Fitting a nanobody to a tetratricopeptide repeat protein

The surface in question is a patch of helices and connecting loops on a tetratricopeptide repeat protein from Erysipelotrichaceae. It mixes acidic side chains with aliphatic and aromatic ones.

The target sequence is: MNFDQQIYKAMILMDKGRENDAITCLKNCIEQAGENMLACARAHGILGEVYCELEDYASAKEHFEYLVEHQNTLETLYDDALSEEIENAKKNLQNMNS

The starting nanobody is: QVQLQESGGGLVQAGGSLRLSCAGSGRTGIFAVMAWFRQAPGKEREFVSSIDASGDYTVYRDSVKGRFTIARDNAANAVYLQMNSLKPEDTAVYYCAAAYLDTTDIYWGQGTQVTVSS

Predicted starting complex, target first:
């Protein structure tokens, strides 16, 4: 499965105001990613943003927490490939707790 | 219980090649990501390359792009680093690292010495 194409599809759906369809697409990405930690982390980051748009902050928090919980592994083993995603997750979690 | 063991280091002249190997043991299943790091004397450990479980996504430090190639063999639970066009600056202890998808732990090997003479 081409994960980049599924991420792009989800972003187009969000742009068109179809957040629930984007969520379905991204959850399928996570199920199909298997052992691909990079793909999982990217999908979780975007899911967090989508749930924020829907004001479902409990769901958003769970997805952003995936990135923070795996921060050391992701930054160590993928260099800076996910730096923006991790920073964004931290910022959103801080805003939700304030 | 999870153990990583590097091999294949040695002494080589500049311009030469070496192939490093790292085998994992102690748990069934494949690592979600495997990587190589290196540490020269008096310097901090630095990222060299990583490869995901599928083998399709690779990351390389800029200074080794085009010279080093990472590969993995999931049946052997192993990762390899082919190092070509070696330079004295590549001299370091090379460490294997790996992580499973379901844990935040990073497993490290004990290291193998690579020495590149001019």
């Amino acid at each position: 499965m081409n994960f980049d194409q599924q991420i792009y599809k989800a972003m187009i759906l969000m742009d068109k105001g179809r957040e629930n369809d984007a969520i379905t697409c991204l959850k399928n990405c996570i199920e199909q990613a298997g052992e691909n930690m990079l793909a999982c982390a990217r999908a979780h980051g975007i899911l967090g943003e989508v749930y924020c748009e829907l004001e479902d902050y409990a769901s958003a928090k769970e997805h952003f927490e995936y990135l923070v919980e795996h921060q050391n592994t992701l930054e160590t083993l993928y260099d800076d490939a996910l730096s923006e995603e991790i920073e964004n997750a931290k910022k959103n979690l801080q805003n939700m707790n304030s | 219980q999870v153990q990583l063991q590097e091999s294949g280091g040695g002494l080589v002249q500049a311009g030469g090649s070496l192939r490093l190997s790292c085998a994992g043991s102690g748990r069934t299943g494949i690592f979600a990501v495997m990587a190589w790091f290196r540490q020269a004397p008096g310097k901090e450990r630095e990222f060299v390359s990583s490869i995901d479980a599928s083998g399709d996504y690779t990351v390389y430090r800029d200074s080794v792009k085009g010279r080093f190639t990472i590969a993995r063999d999931n049946a052997a639970n192993a990762v390899y680093l082919q190092m070509n066009s070696l330079k004295p600056e590549d001299t370091a202890v090379y460490y294997c690292a790996a992580a499973y998808l379901d844990t935040t732990d990073i497993y490290w090997g004990q290291g193998t010495q690579v020495t590149v003479s001019s």

Every structure and binding change here comes from computer prediction, and none from measurement. Residues are numbered sequentially along each chain, with no antibody scheme. Each mutant is compared with the incumbent, the best design so far. Initially that is the starting nanobody, which has no reliable modelled position on the target.

How is predicted binding affected by Y57L in CDR2 with L101G in CDR3? Negatively. Both edits reduce side-chain bulk, but neither design docks convincingly, so there are no contacts to explain the drop.

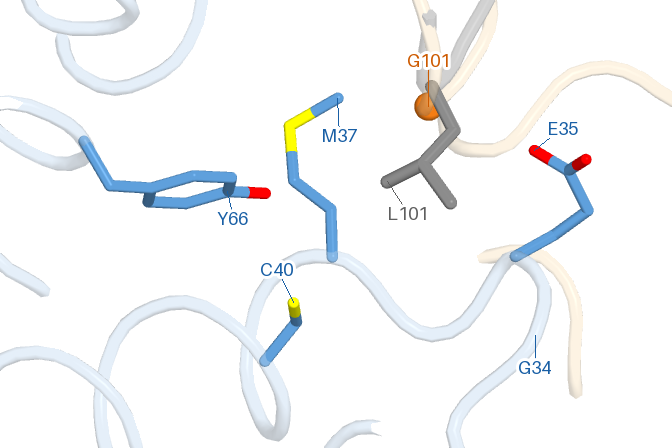
L101G near target G34, E35 and M37, with the old side chain gray, the new one orange and target residues blue. In every panel, a dashed line is a polar contact in that particular model; only those that persist from model to model count as bonds in the text.

Does I30L in CDR1 with Y100E in CDR3 make this a better binder in the model? No, a worse one. Adding a negative charge may be unhelpful against an acidic target, but with the placement still uncertain, that is only a guess.

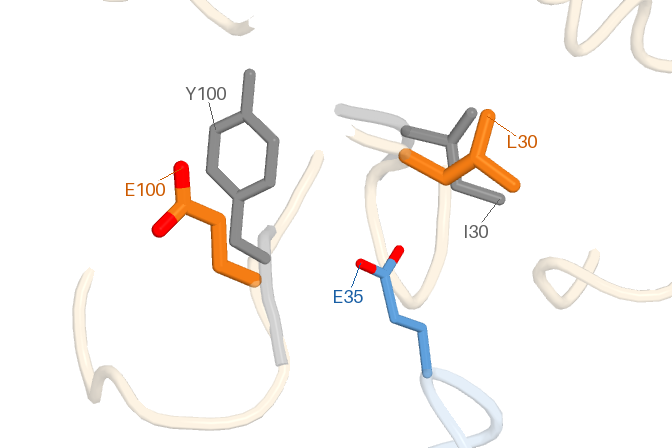
I30L and Y100E, with target E35.

Is it true that L101K would leave predicted binding unaffected? No, binding would rise. The nanobody now takes a definite position, with the lysine lying along target G34, E35, M37 and C40 and hydrogen bonding to the backbone of G34. Lysine offers a greasy stem and a donor at its tip, and leucine lacks that donor. This mutant becomes the incumbent.

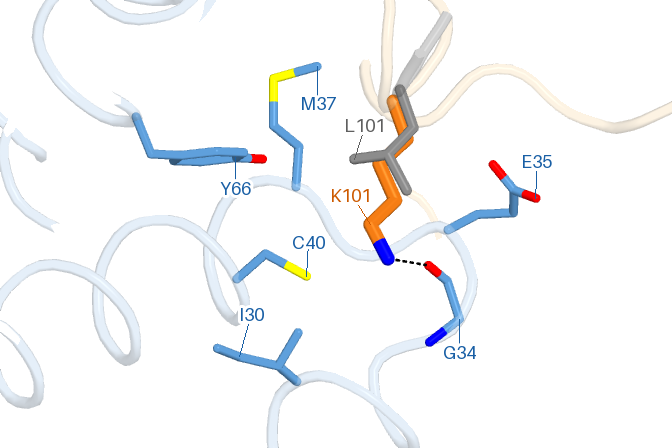
L101K among target G34, E35, M37 and C40.

Is modelled binding impaired by A53G in CDR2 with K101L? Yes, impaired. Glycine removes the methyl group that rested against target E35, and leucine undoes the previous gain. The docking becomes uncertain again, so the lysine stays.

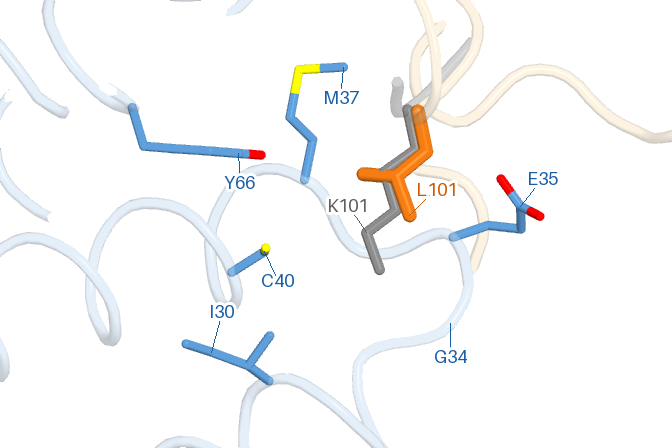
K101L beside target G34, E35, M37 and C40.

How is computed binding affected by V59R in CDR2? It isn't, really. Valine only grazes target Y78 and D79, whereas arginine forms salt bridges with D79 and D80, hydrogen bonds to the Y78 backbone and contacts Y78 and A81. Meanwhile, binder K101 loses touch with target M37. Attractive new contacts need not add up to a gain, and the edit is not kept here.

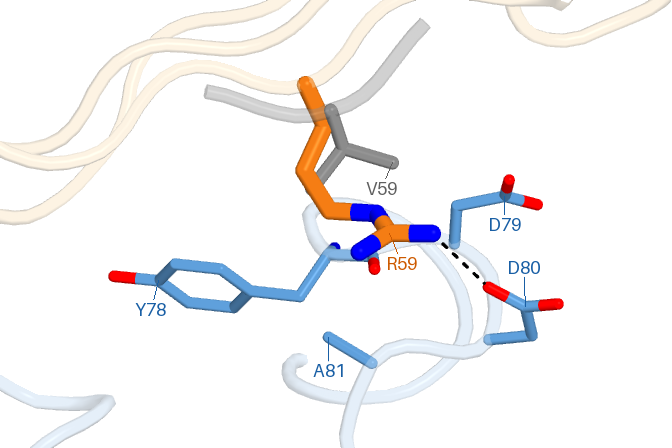
V59R with target Y78, D79, D80 and A81.

Does D102T with I106T, both in CDR3, improve predicted binding? No, it makes it far worse, and the model can no longer place the nanobody reliably. D102 only brushed target H70, but I106 lay against T73, T76 and L77. Putting a smaller, polar threonine on that patch is the likelier cause, though the pair does not isolate it.

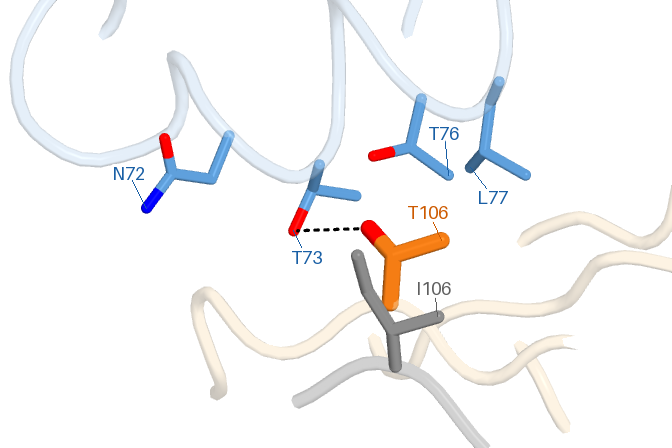
I106T facing target N72, T73, T76 and L77.

Would I30V with D52R in CDR2 leave expected binding unaffected? No, binding would drop sharply. Binder I30 touched target E35 and binder D52 sat against target Y78, while the mutant has no dependable placement. A long arginine may not fit where the short aspartate did, although trimming I30 could also contribute.

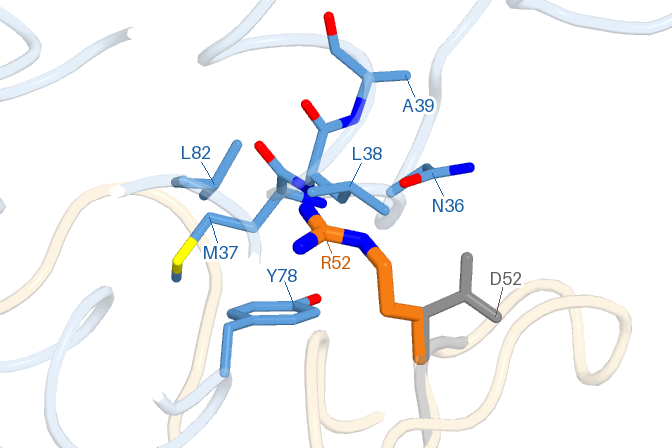
D52R laid onto the earlier design's pose, near target M37, L38 and Y78.

Is predicted binding impaired by Y57W with T103H in CDR3? Not at all; it's greatly enhanced. Tryptophan keeps tyrosine's contacts with target L38 and Y78 and extends to A81, while binder V59 settles against target D79. Histidine, like threonine, only skims target H70 and T73. The broader ring on a hydrophobic patch is the plausible explanation, but the edits come together, and both pass into the new incumbent.

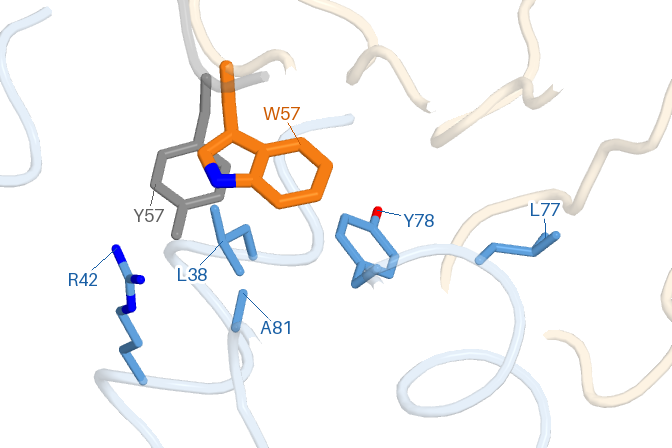
Y57W against target L38, Y78 and A81.

How is modelled binding affected by A53V with V59R? Positively. Valine keeps alanine's contact with target E35 and adds N36, though binder I30 lets go of E35. R59 rests against target D79 as V59 did, without the salt bridges seen before. Since V59R alone was neutral earlier, fuller packing at 53 may be what helps, but the background has changed too. Both edits join the incumbent.

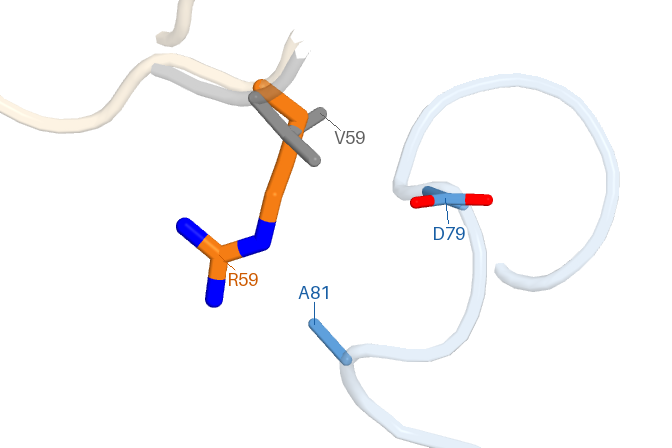
V59R beside target D79 and A81.

Does V33I in CDR1 with Y100F make this a better binder in the prediction? No, it's about the same. Isoleucine meets target L77 and Y78 just as valine does, and either ring at 100 hardly reaches target M37. These conservative edits preserve the chemistry and are not retained.

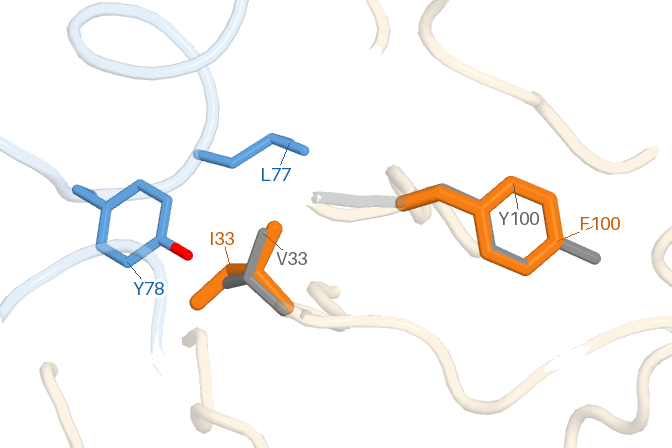
V33I and Y100F, with target L77 and Y78.

Is it true that W57Y with K101L would leave computed binding unaffected? No, binding would fall steeply. Tyrosine gives up target A81. Leucine still lies along target E35, M37 and C40 but cannot make the hydrogen bond to G34, and a bond from binder D102 to target Y66 also disappears. New contacts from binder A32 to target M37 and binder R59 to target Y78 do not compensate. The result fits the earlier gains at 57 and 101 without dividing the loss between them.

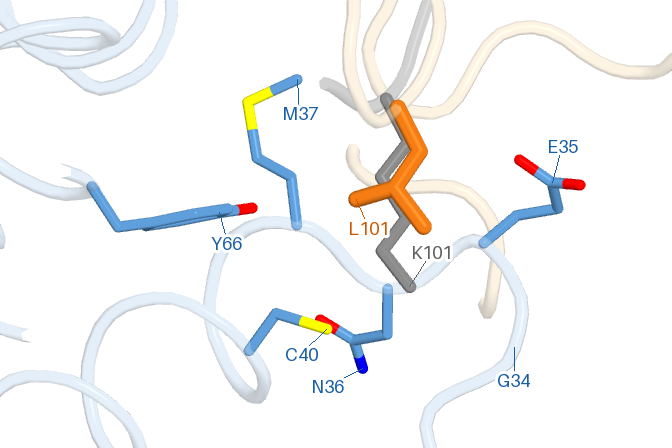
K101L near target G34, E35, M37, C40 and Y66.

Is expected binding impaired by D102Y? Yes, impaired. Aspartate hydrogen bonds to target Y66, whereas the bulky tyrosine loses that bond and only grazes target G34. Binder T104 gains contact with target E69 and a backbone hydrogen bond to T73, but not to any net benefit. A compact acceptor seems to suit position 102, so D102 stays.

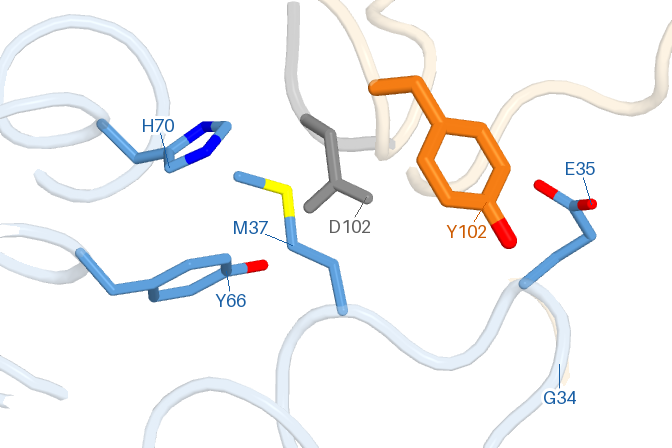
D102Y with target G34, Y66 and H70.

How is predicted binding affected by K101R? Negatively. Arginine keeps the positive charge, the hydrogen bond to target G34 and the contacts with E35, M37 and C40, and binder T104 even gains a backbone bond to target T73. The contacts do not explain the loss. Perhaps the wide guanidinium group fits less comfortably than lysine's small amine.

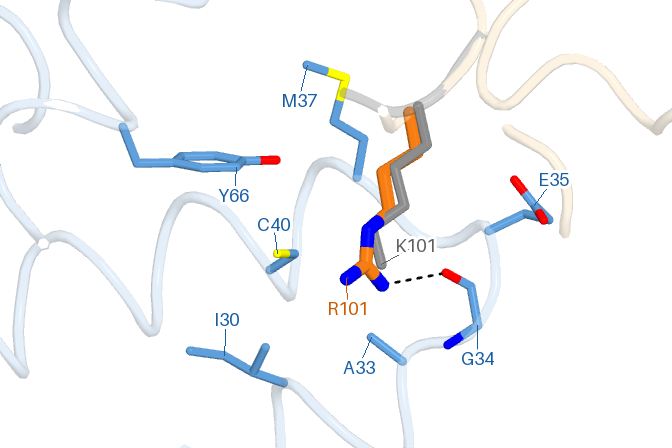
K101R among target G34, E35, M37 and C40.

Does R59F with D105T in CDR3 make this a better binder in the model? No, a far worse one. Phenylalanine leaves target D79 for L38, Y78 and A81, the patch held by binder W57. The tryptophan loses Y78 and A81 and picks up A39, which suggests that the rings compete for one site. Position 105 also loses its faint touch on target T73, so its share of the drop is unknown.

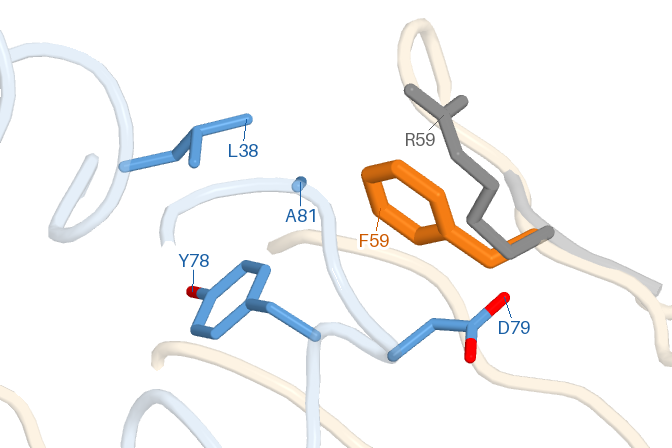
R59F near target L38, Y78, D79 and A81.

Would A32L in CDR1 leave predicted binding unaffected? No, binding would drop sharply, and the docking becomes unreliable. Alanine sits just within reach of target E35, M37 and Y78, probably in a space too tight for leucine. A residue with little contact does not necessarily have room to grow.

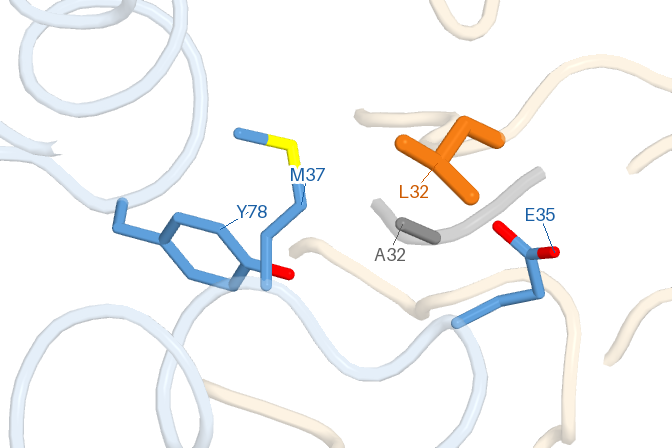
A32L facing target E35, M37 and Y78.

Is modelled binding impaired by V33N with Y100V? Yes, severely, and no clear placement remains. Asparagine puts a polar amide where valine met target L77 and Y78, and Y100V removes a ring that only brushed target M37 but may support CDR3. Either could matter, since the earlier neutral pair kept both a hydrophobe at 33 and a ring at 100.

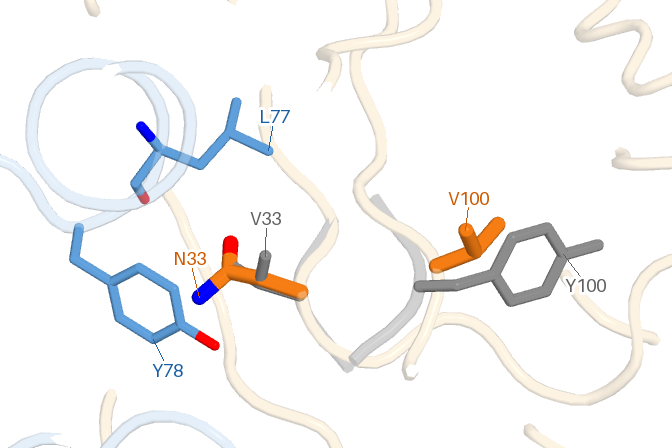
V33N and Y100V laid onto the earlier design's pose, with target L77 and Y78.

How is computed binding affected by T104V in CDR3? Hardly at all. Threonine skims target E69, H70, N72 and T73. The similarly shaped valine mutant makes a hydrogen bond to T73 through its backbone, yet gains nothing overall. The threonine hydroxyl appears dispensable, and the incumbent stands.

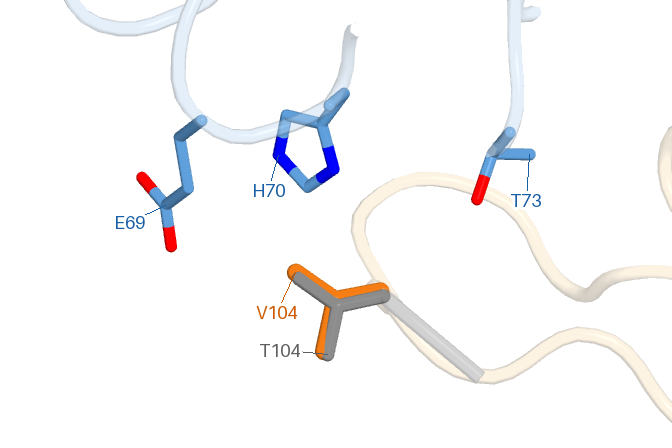
T104V beside target E69, H70 and T73.

The best design carries A53V, Y57W, V59R, L101K and T103H. It is predicted to bind far better than the starting nanobody, with a confidently modelled interface.

Its sequence is: QVQLQESGGGLVQAGGSLRLSCAGSGRTGIFAVMAWFRQAPGKEREFVSSIDVSGDWTRYRDSVKGRFTIARDNAANAVYLQMNSLKPEDTAVYYCAAAYKDHTDIYWGQGTQVTVSS

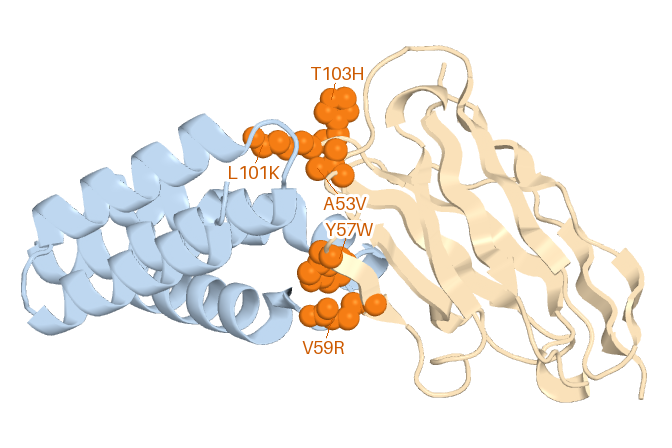
The final complex, with the target pale blue, the binder pale orange and the side chains that differ from the start as orange spheres.

On this target, the predictions favor lysine at binder position 101, lying along target E35, M37 and C40 and bonding to the G34 backbone, with aspartate at 102 to meet target Y66. They also favor hydrophobic cover around target L77 and Y78: valine or isoleucine at 33, tryptophan at 57 reaching L38 and A81, and isoleucine at 106 against N72, T73, T76 and L77. Binder V53 meets target E35 and N36, and binder R59 meets D79, though the support for these and for positions 33, 57 and 106 comes from paired edits. The unedited binder residues F37, F47, S50 and W108 complete the interface along target T76, L77 and D79, with S50 bonding to the L77 backbone.

The predictions argue against leucine at 32, leucine or arginine at 101 and tyrosine at 102. Less certainly, they argue against polar side chains at 33 and 106, arginine at 52, a competing ring at 59 and losing the ring at 100.